Student: The target is a polyketide cyclase from Nocardia: MYLLADTEKAVPCSITDAFAYVSDLENFARWFPGVEMVTADDELPAGVVGKRYLETVTLPTGRRTTIPLRVREACAPVRLVTEGSFALLLPRMEIDLSPLDAEHCVIRWRMYSRVGTRLLRWTLLPVAAITMQRRAQVGLRNLAQLLGTDRGEP

The starting minibinder is: MKLSKSEYYEKVNEYKQEALEYLDENGLFEKFLKEVGLDEFLEFFIGYDEKTVKKYKKKFKEFKEKQ

A model of the two together, with the target as the first chain:
Amino acid sequence: MYLLADTEKAVPCSITDAFAYVSDLENFARWFPGVEMVTADDELPAGVVGKRYLETVTLPTGRRTTIPLRVREACAPVRLVTEGSFALLLPRMEIDLSPLDAEHCVIRWRMYSRVGTRLLRWTLLPVAAITMQRRAQVGLRNLAQLLGTDRGEP
Amino acid sequence: MKLSKSEYYEKVNEYKQEALEYLDENGLFEKFLKEVGLDEFLEFFIGYDEKTVKKYKKKFKEFKEKQ
Repeated sequence: MYLLADTEKAVPCSITDAFAYVSDLENFARWFPGVEMVTADDELPAGVVGKRYLETVTLPTGRRTTIPLRVREACAPVRLVTEGSFALLLPRMEIDLSPLDAEHCVIRWRMYSRVGTRLLRWTLLPVAAITMQRRAQVGLRNLAQLLGTDRGEP
Repeated sequence: MKLSKSEYYEKVNEYKQEALEYLDENGLFEKFLKEVGLDEFLEFFIGYDEKTVKKYKKKFKEFKEKQ
């Protein structure tokens, strides 16, 4: 697989609550830039392997498209993996969480491309990696703000 | 039962993946791109509209047969 982004950030939220928020991919548009909307396309609960979503994104070109997603791995509260079927990218997203203390955790966000096409790997994917790394850094910053602001701590 | 929206999009994307693999394996990206033009090439790979998909399936099939 081709690495597009790898970034992490500490967030002021318990690992259990952070996982509950990020594993519900309908929340993704609230924190990850360039994602307009994610909607469930089946009746499975959030955080369940096999759950399907439709993700609407704005590509770096400014054009919009929809990417079908499936949850491939889910291990609450530490790991969620999704894969998308967008032919130019074939994205795989990996979210890993580790505890710091009862009210803080680290979220690591990684994105890979599963494409085997050589022309794409030499041209499109290096450009996509620059954009994706920047979006991931902004996205985790937004996520930390949301989890710190929206969650009152006793 | 009718295909869900995500199932339809996945089927369309499988076709797009097959087309990309053919073009890559045979060194035909540039030739196909020149034949259809850049804007239409991009719409082929991001569109799901049935008329658009049918049009590009036909164009790609005709392109393959000429090779």

Tutor: Every structure and binding effect we discuss is computed, and none has been measured.

Student: The first candidate is F29L+L33I, in the binder's second helix. Phe29 packs against the target's Thr117 and Leu119, while Leu33 has no steady target contact. What happens?

Tutor: The pair is predicted to be beneficial and becomes the working design. Leu29 keeps only the Leu119 contact, Ile33 grazes that residue, and the binder's Phe45 gains packing on target Ala87. Aliphatic side chains may fit better around Leu119, but this candidate cannot separate the two mutations.

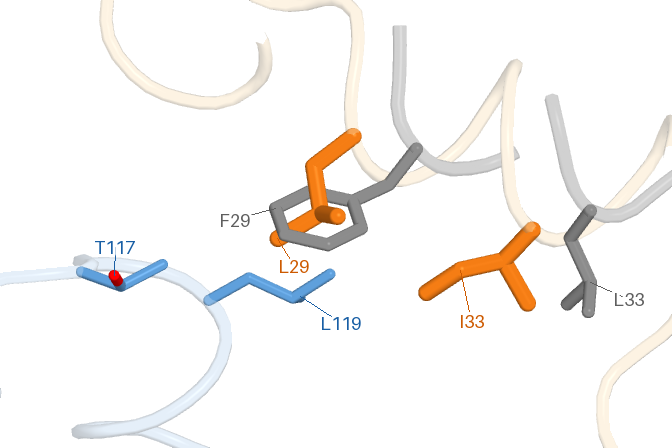
F29L+L33I near target Thr117 and Leu119, with old side chains in gray, new ones in orange and target residues in blue. These views use one predicted model apiece and draw its polar contacts as dashes; the description keeps to bonds found in a majority of the models.

Student: What about K5W? Lys5, in the first helix, rests on the target's Leu54.

Tutor: Predicted affinity falls, so Lys5 stays. Trp5 still lies against Leu54, but the binder's Ser6 no longer does. The bulky ring may displace its neighbor without adding useful packing.

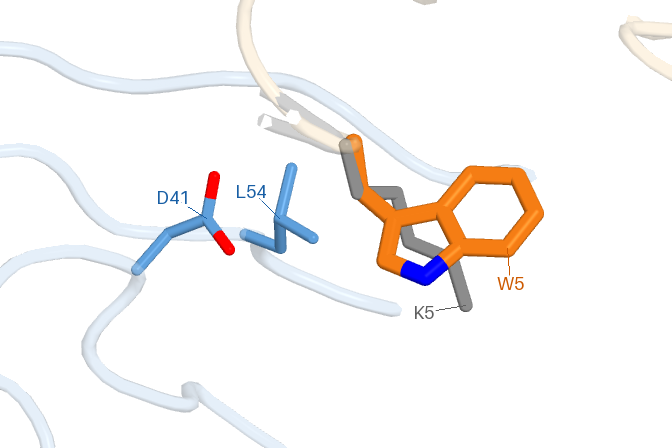
K5W with target Asp41 and Leu54.

Student: And Y48K? Tyr48, in a binder loop, packs on the target's Thr66 and hydrogen-bonds to its backbone.

Tutor: It is predicted to diminish binding and is dropped. Lys48 only brushes target Thr65 and Thr66, and the hydrogen bond is gone. A flexible lysine probably covers this strand less well than an aromatic ring.

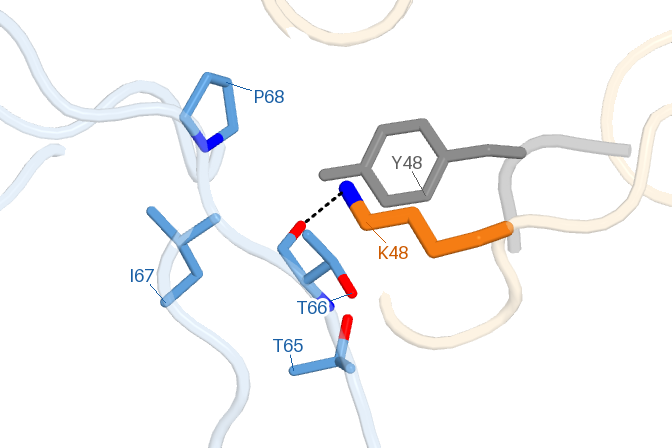
Y48K with target Thr65, Thr66, Ile67 and Pro68.

Student: Asp39, in the third helix, forms a salt bridge with the target's Arg63. How does D39S fare?

Tutor: It is predicted to be roughly neutral, and the working design is unchanged. Ser39 makes no steady target contact. The binder's Glu43 also pairs with Arg63, which may make this bridge dispensable.

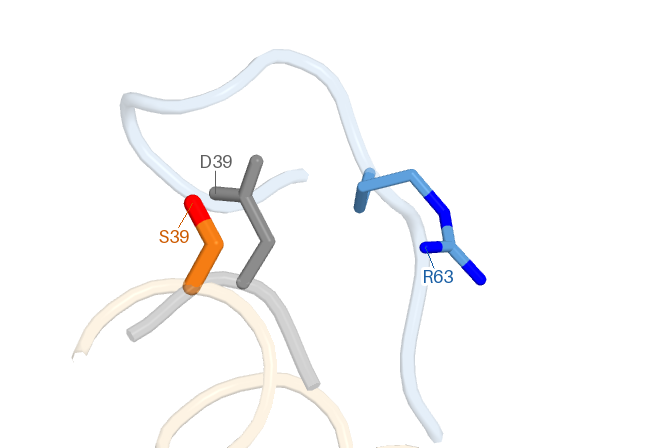
D39S with target Arg63.

Student: In the first helix, Glu10 forms salt bridges with the target's Arg52 and Arg70 and packs on Pro68. What does E10Q do?

Tutor: Predicted affinity falls steeply, and the binder can no longer be placed reliably, so Glu10 stays. Glutamine is similar in size but uncharged, which suggests that the negative charge facing two arginines is what matters.

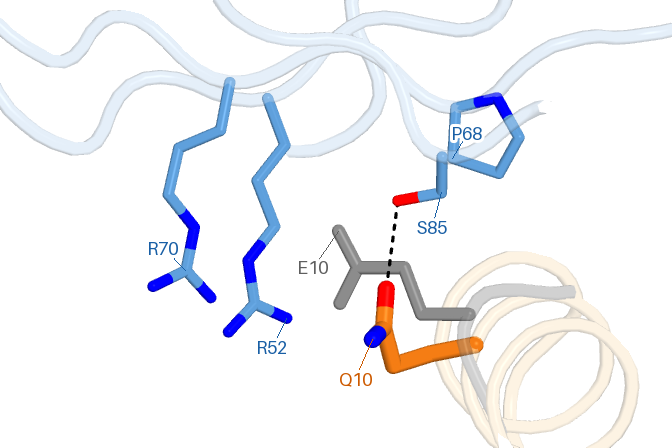
E10Q with target Arg52, Pro68, Arg70 and Ser85.

Student: How about E7Q+Y48K? Glu7 packs on the target's Arg52 and forms a salt bridge with it, and Tyr48 holds target Thr66.

Tutor: The pair is predicted to be deleterious and is discarded. Gln7 keeps the packing without the bridge, Lys48 makes only glancing contacts, and the binder's Glu10 loses its bridge to target Arg70. Y48K was already unfavorable alone, so the effect of E7Q is unclear.

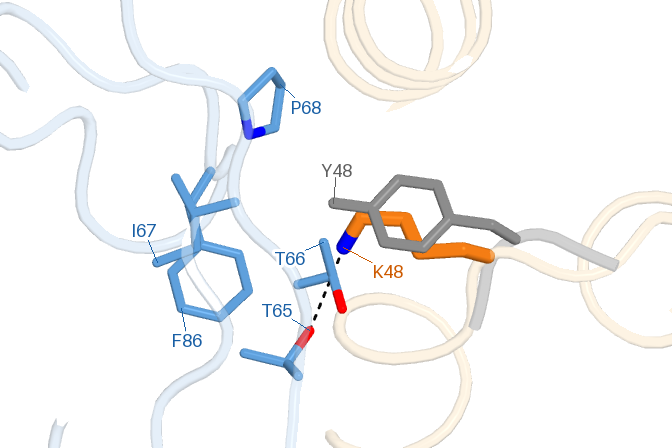
Y48K with target Thr65, Thr66, Ile67, Pro68 and Phe86.

Student: Tyr9, in the first helix, lies across the target's Leu54, Thr66 and Pro68. What comes of Y9I?

Tutor: It is predicted to diminish binding greatly, so Tyr9 remains. Ile9 touches Thr66 and Pro68 but misses Leu54, and the binder's Tyr48 loses its hold on Thr66. Being hydrophobic seems insufficient here, since spanning the patch may take the ring's reach.

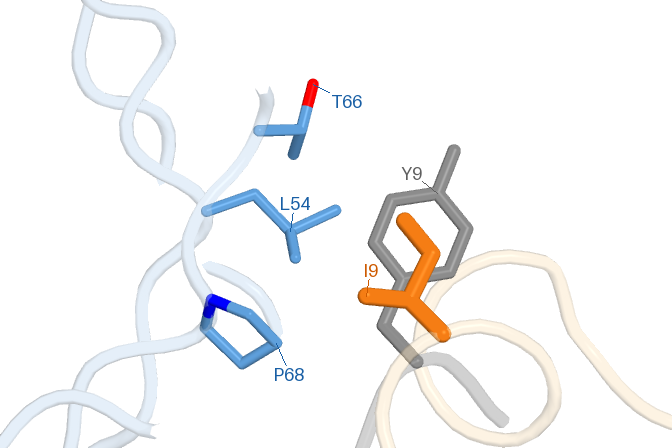
Y9I with target Leu54, Thr66 and Pro68.

Student: A turn along that helix, Asn13 packs on the target's Ser85 and hydrogen-bonds to its side chain and backbone. What about N13D?

Tutor: Predicted affinity rises, and N13D joins the working design. Asp13 keeps the packing and the side-chain bond, while the binder's Gln17 now bonds to the Ser85 backbone and packs on target Ala87. Aspartate is a good acceptor for a serine hydroxyl, and this rearrangement may outweigh the loosening of the binder's Tyr48 from target Thr66.

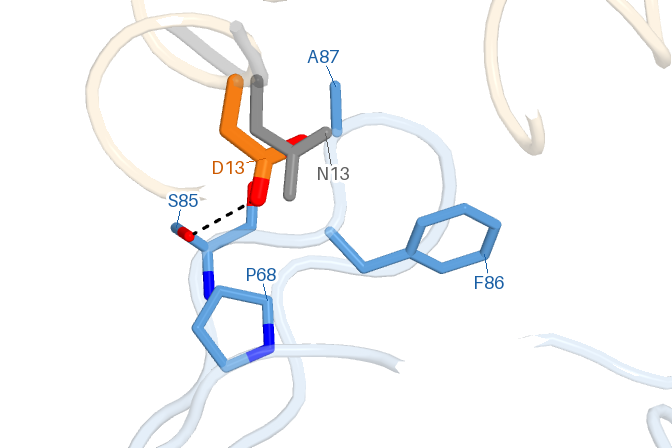
N13D with target Pro68, Ser85, Phe86 and Ala87.

Student: Tyr48 now only skims the target's Thr65, Thr66, Ile67, Pro68 and Phe86. What does Y48K do in this setting?

Tutor: It is predicted to be strongly deleterious, and the tyrosine stays. Lys48 grazes Thr65, Thr66 and Pro68, and the binder's Gln17 loses its bond to the target's Ser85 backbone. These changes hardly explain so large an effect, though the ring might also support the binder's own shape.

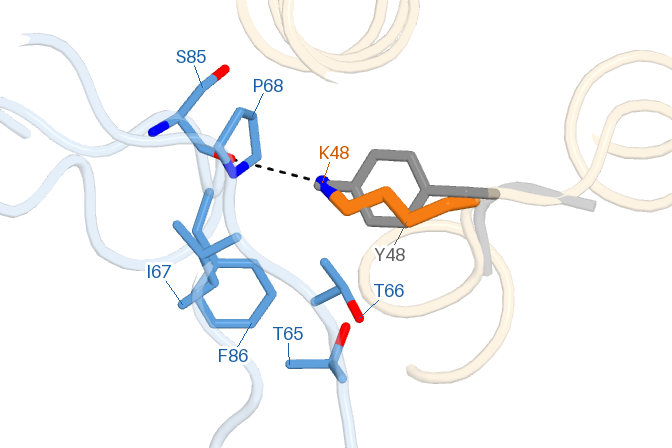
Y48K with target Thr65, Thr66, Ile67, Pro68, Ser85 and Phe86.

Student: What about Y9S? Tyr9 still covers the target's Leu54, Thr66 and Pro68.

Tutor: Predicted affinity falls sharply, with no dependable bound arrangement, so the mutation is dropped. Small, polar serine presumably leaves the patch uncovered. Together with Y9I, this points to a need for a large ring.

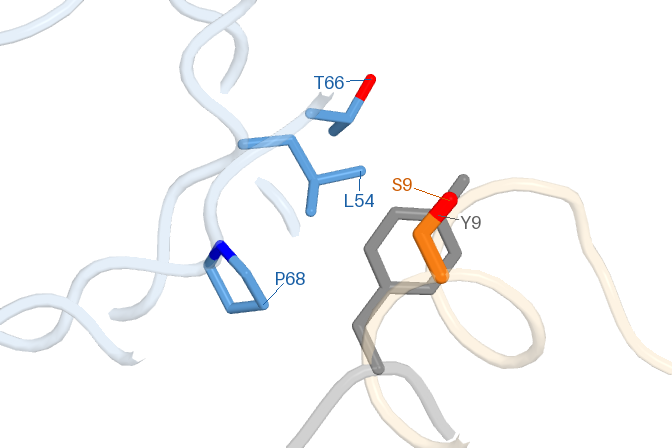
Y9S with target Leu54, Thr66 and Pro68.

Student: And S4V+D13F? Ser4, in the loop before the first helix, hydrogen-bonds to the target's Asp41. Asp13 bonds to and packs on target Ser85.

Tutor: The pair is predicted to diminish binding severely and is not kept. The binder's placement becomes uncertain. Neither new side chain can make the old hydrogen bonds, and phenylalanine may crowd the Ser85 loop, but either mutation could be responsible.

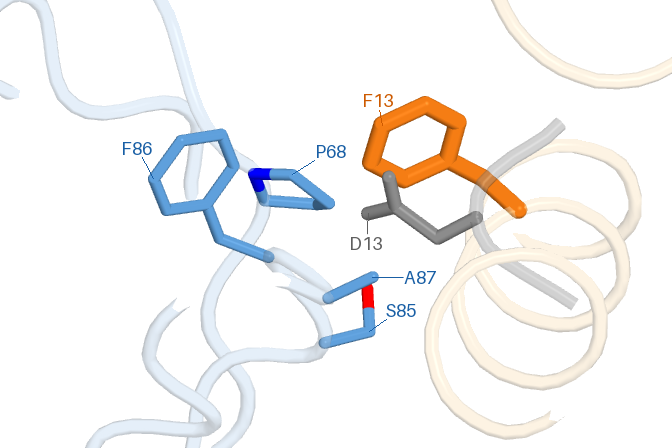
D13F laid onto the earlier design's pose, with target Pro68, Ser85, Phe86 and Ala87.

Student: Tyr56, in the fourth helix, has no steady contact with the target. How does Y56M fare?

Tutor: It is predicted to boost binding and is carried forward. Met56 makes no steady target contact either, while packing on target Ala87 passes from the binder's Phe45 to its Leu20. The contacts offer no clear explanation, so the effect may come from within the binder.

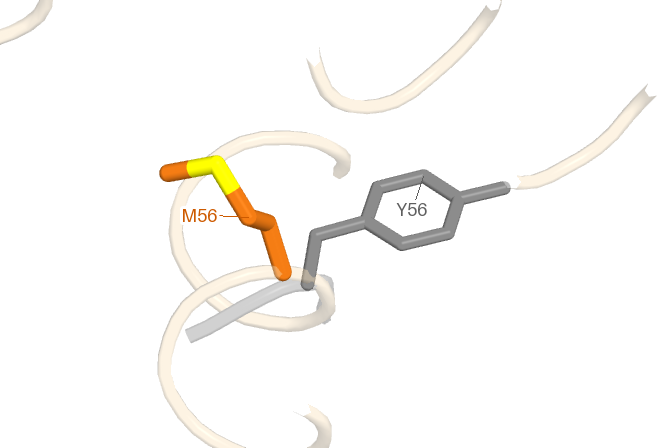
Y56M, with no target residue close enough to be drawn.

Student: Glu43, in the third helix, forms a salt bridge with the target's Arg63. What does E43L do?

Tutor: A large fall in affinity is predicted, and no trustworthy pose emerges, so Glu43 is retained. Leucine cannot pair with arginine's charge. Given the tolerance for D39S, Glu43 may be the more important partner for Arg63, or a hydrophobic residue may simply be unsuitable here.

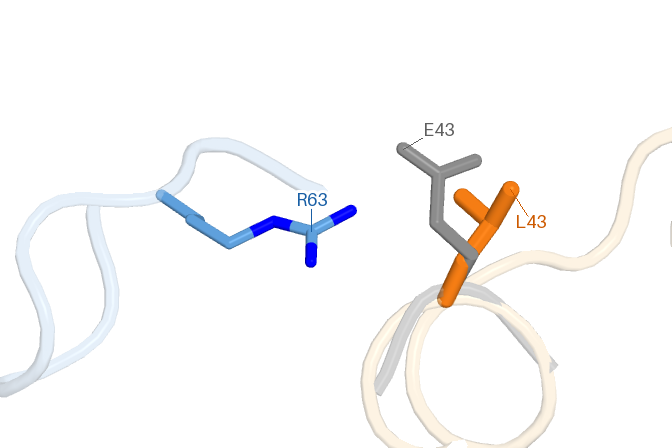
E43L laid onto the earlier design's pose, with target Arg63.

Student: Leu29 packs on the target's Leu119. What happens with L29F, which restores the original residue?

Tutor: Predicted affinity falls, and Leu29 stays. Phe29 touches target Thr117 as well as Leu119, so broader contact need not mean a better fit. With Ile33 held constant, this suggests that leucine itself suits the spot.

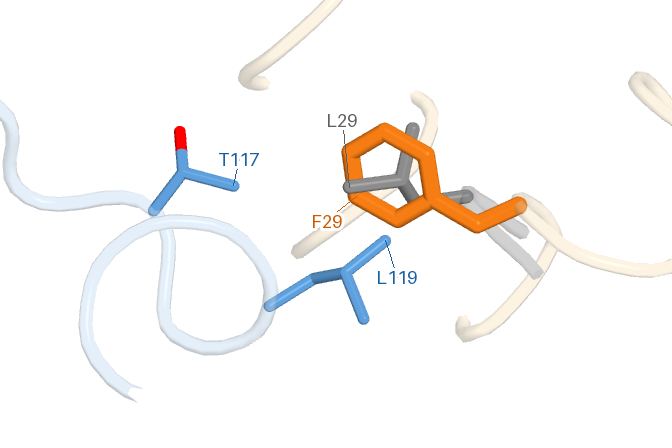
L29F with target Thr117 and Leu119.

Student: How about E7H+L42T? Glu7 has its packing and salt bridge with the target's Arg52, and Leu42, in the third helix, grazes target Arg63 and Leu88.

Tutor: Together they are predicted to be deleterious, so neither is kept. His7 packs on Arg52 without the bridge, and Thr42 brushes only Arg63. The lost charge could matter, as could threonine's smaller hydrophobic surface and weaker preference for helices. Neither mutation is isolated.

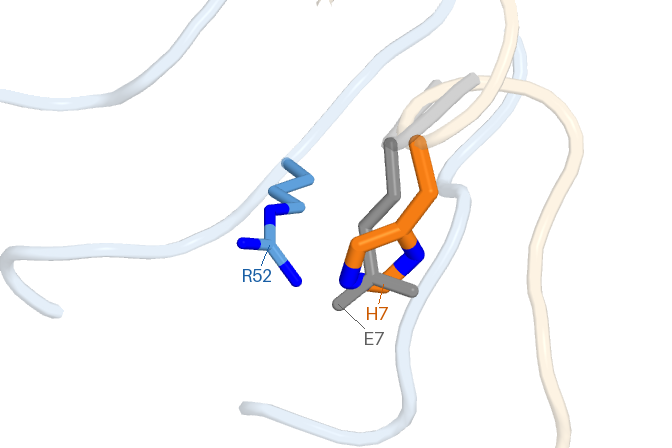
E7H with target Arg52.

Student: Phe44, also in the third helix, has no steady target contact. What about F44L?

Tutor: It is predicted to be beneficial and enters the working design. Leu44 likewise makes no steady target contact, so the interface does not explain the gain. Better packing within the binder is one possibility.

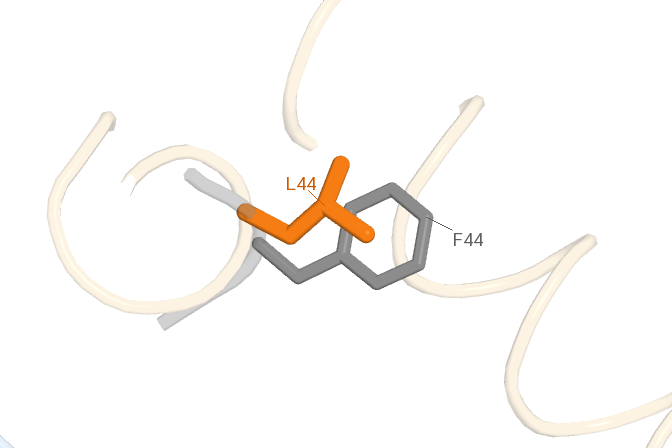
F44L, with no target residue close enough to be drawn.

Student: Which design comes out best overall?

Tutor: The one carrying N13D+F29L+L33I+F44L+Y56M. It is predicted to bind far better than the starting design, with a confidently modelled interface. Its sequence is: MKLSKSEYYEKVDEYKQEALEYLDENGLLEKFIKEVGLDEFLELFIGYDEKTVKKMKKKFKEFKEKQ

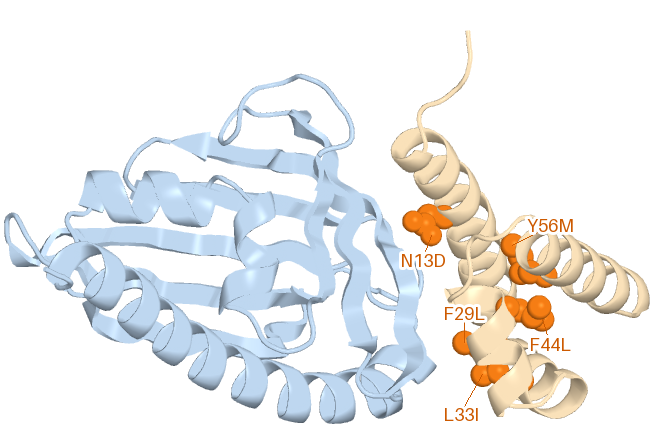
The whole final complex, with the target in pale blue, the binder in pale orange and side chains that differ from the start as orange spheres.

Student: So what does this target want from a binder?

Tutor: The predictions favor a first helix with a large aromatic ring at position 9 over the target's Leu54, Thr66 and Pro68, a negative charge at 10 facing target Arg52, and aspartate at 13 against target Ser85, supported by the binder's Gln17. The binder's Ser4 and Ser6 offer hydrogen bonds to target Asp41.

Elsewhere, they favor leucine at 29 against target Leu119 and tyrosine at 48 beside target Thr66. Glutamate is preferred to leucine at 43, although its bridge to target Arg63 does not appear in the final model. The binder's Phe41 and Phe45 cover target Leu88, and its Ile46 meets target Leu59, Thr65 and Phe86, but these positions are untested. Away from the interface, Leu44 and Met56 are favored over the original aromatics.

The predictions argue against neutralizing Glu10, shrinking Tyr9, making position 43 hydrophobic, or placing tryptophan at 5, phenylalanine at 29 or lysine at 48.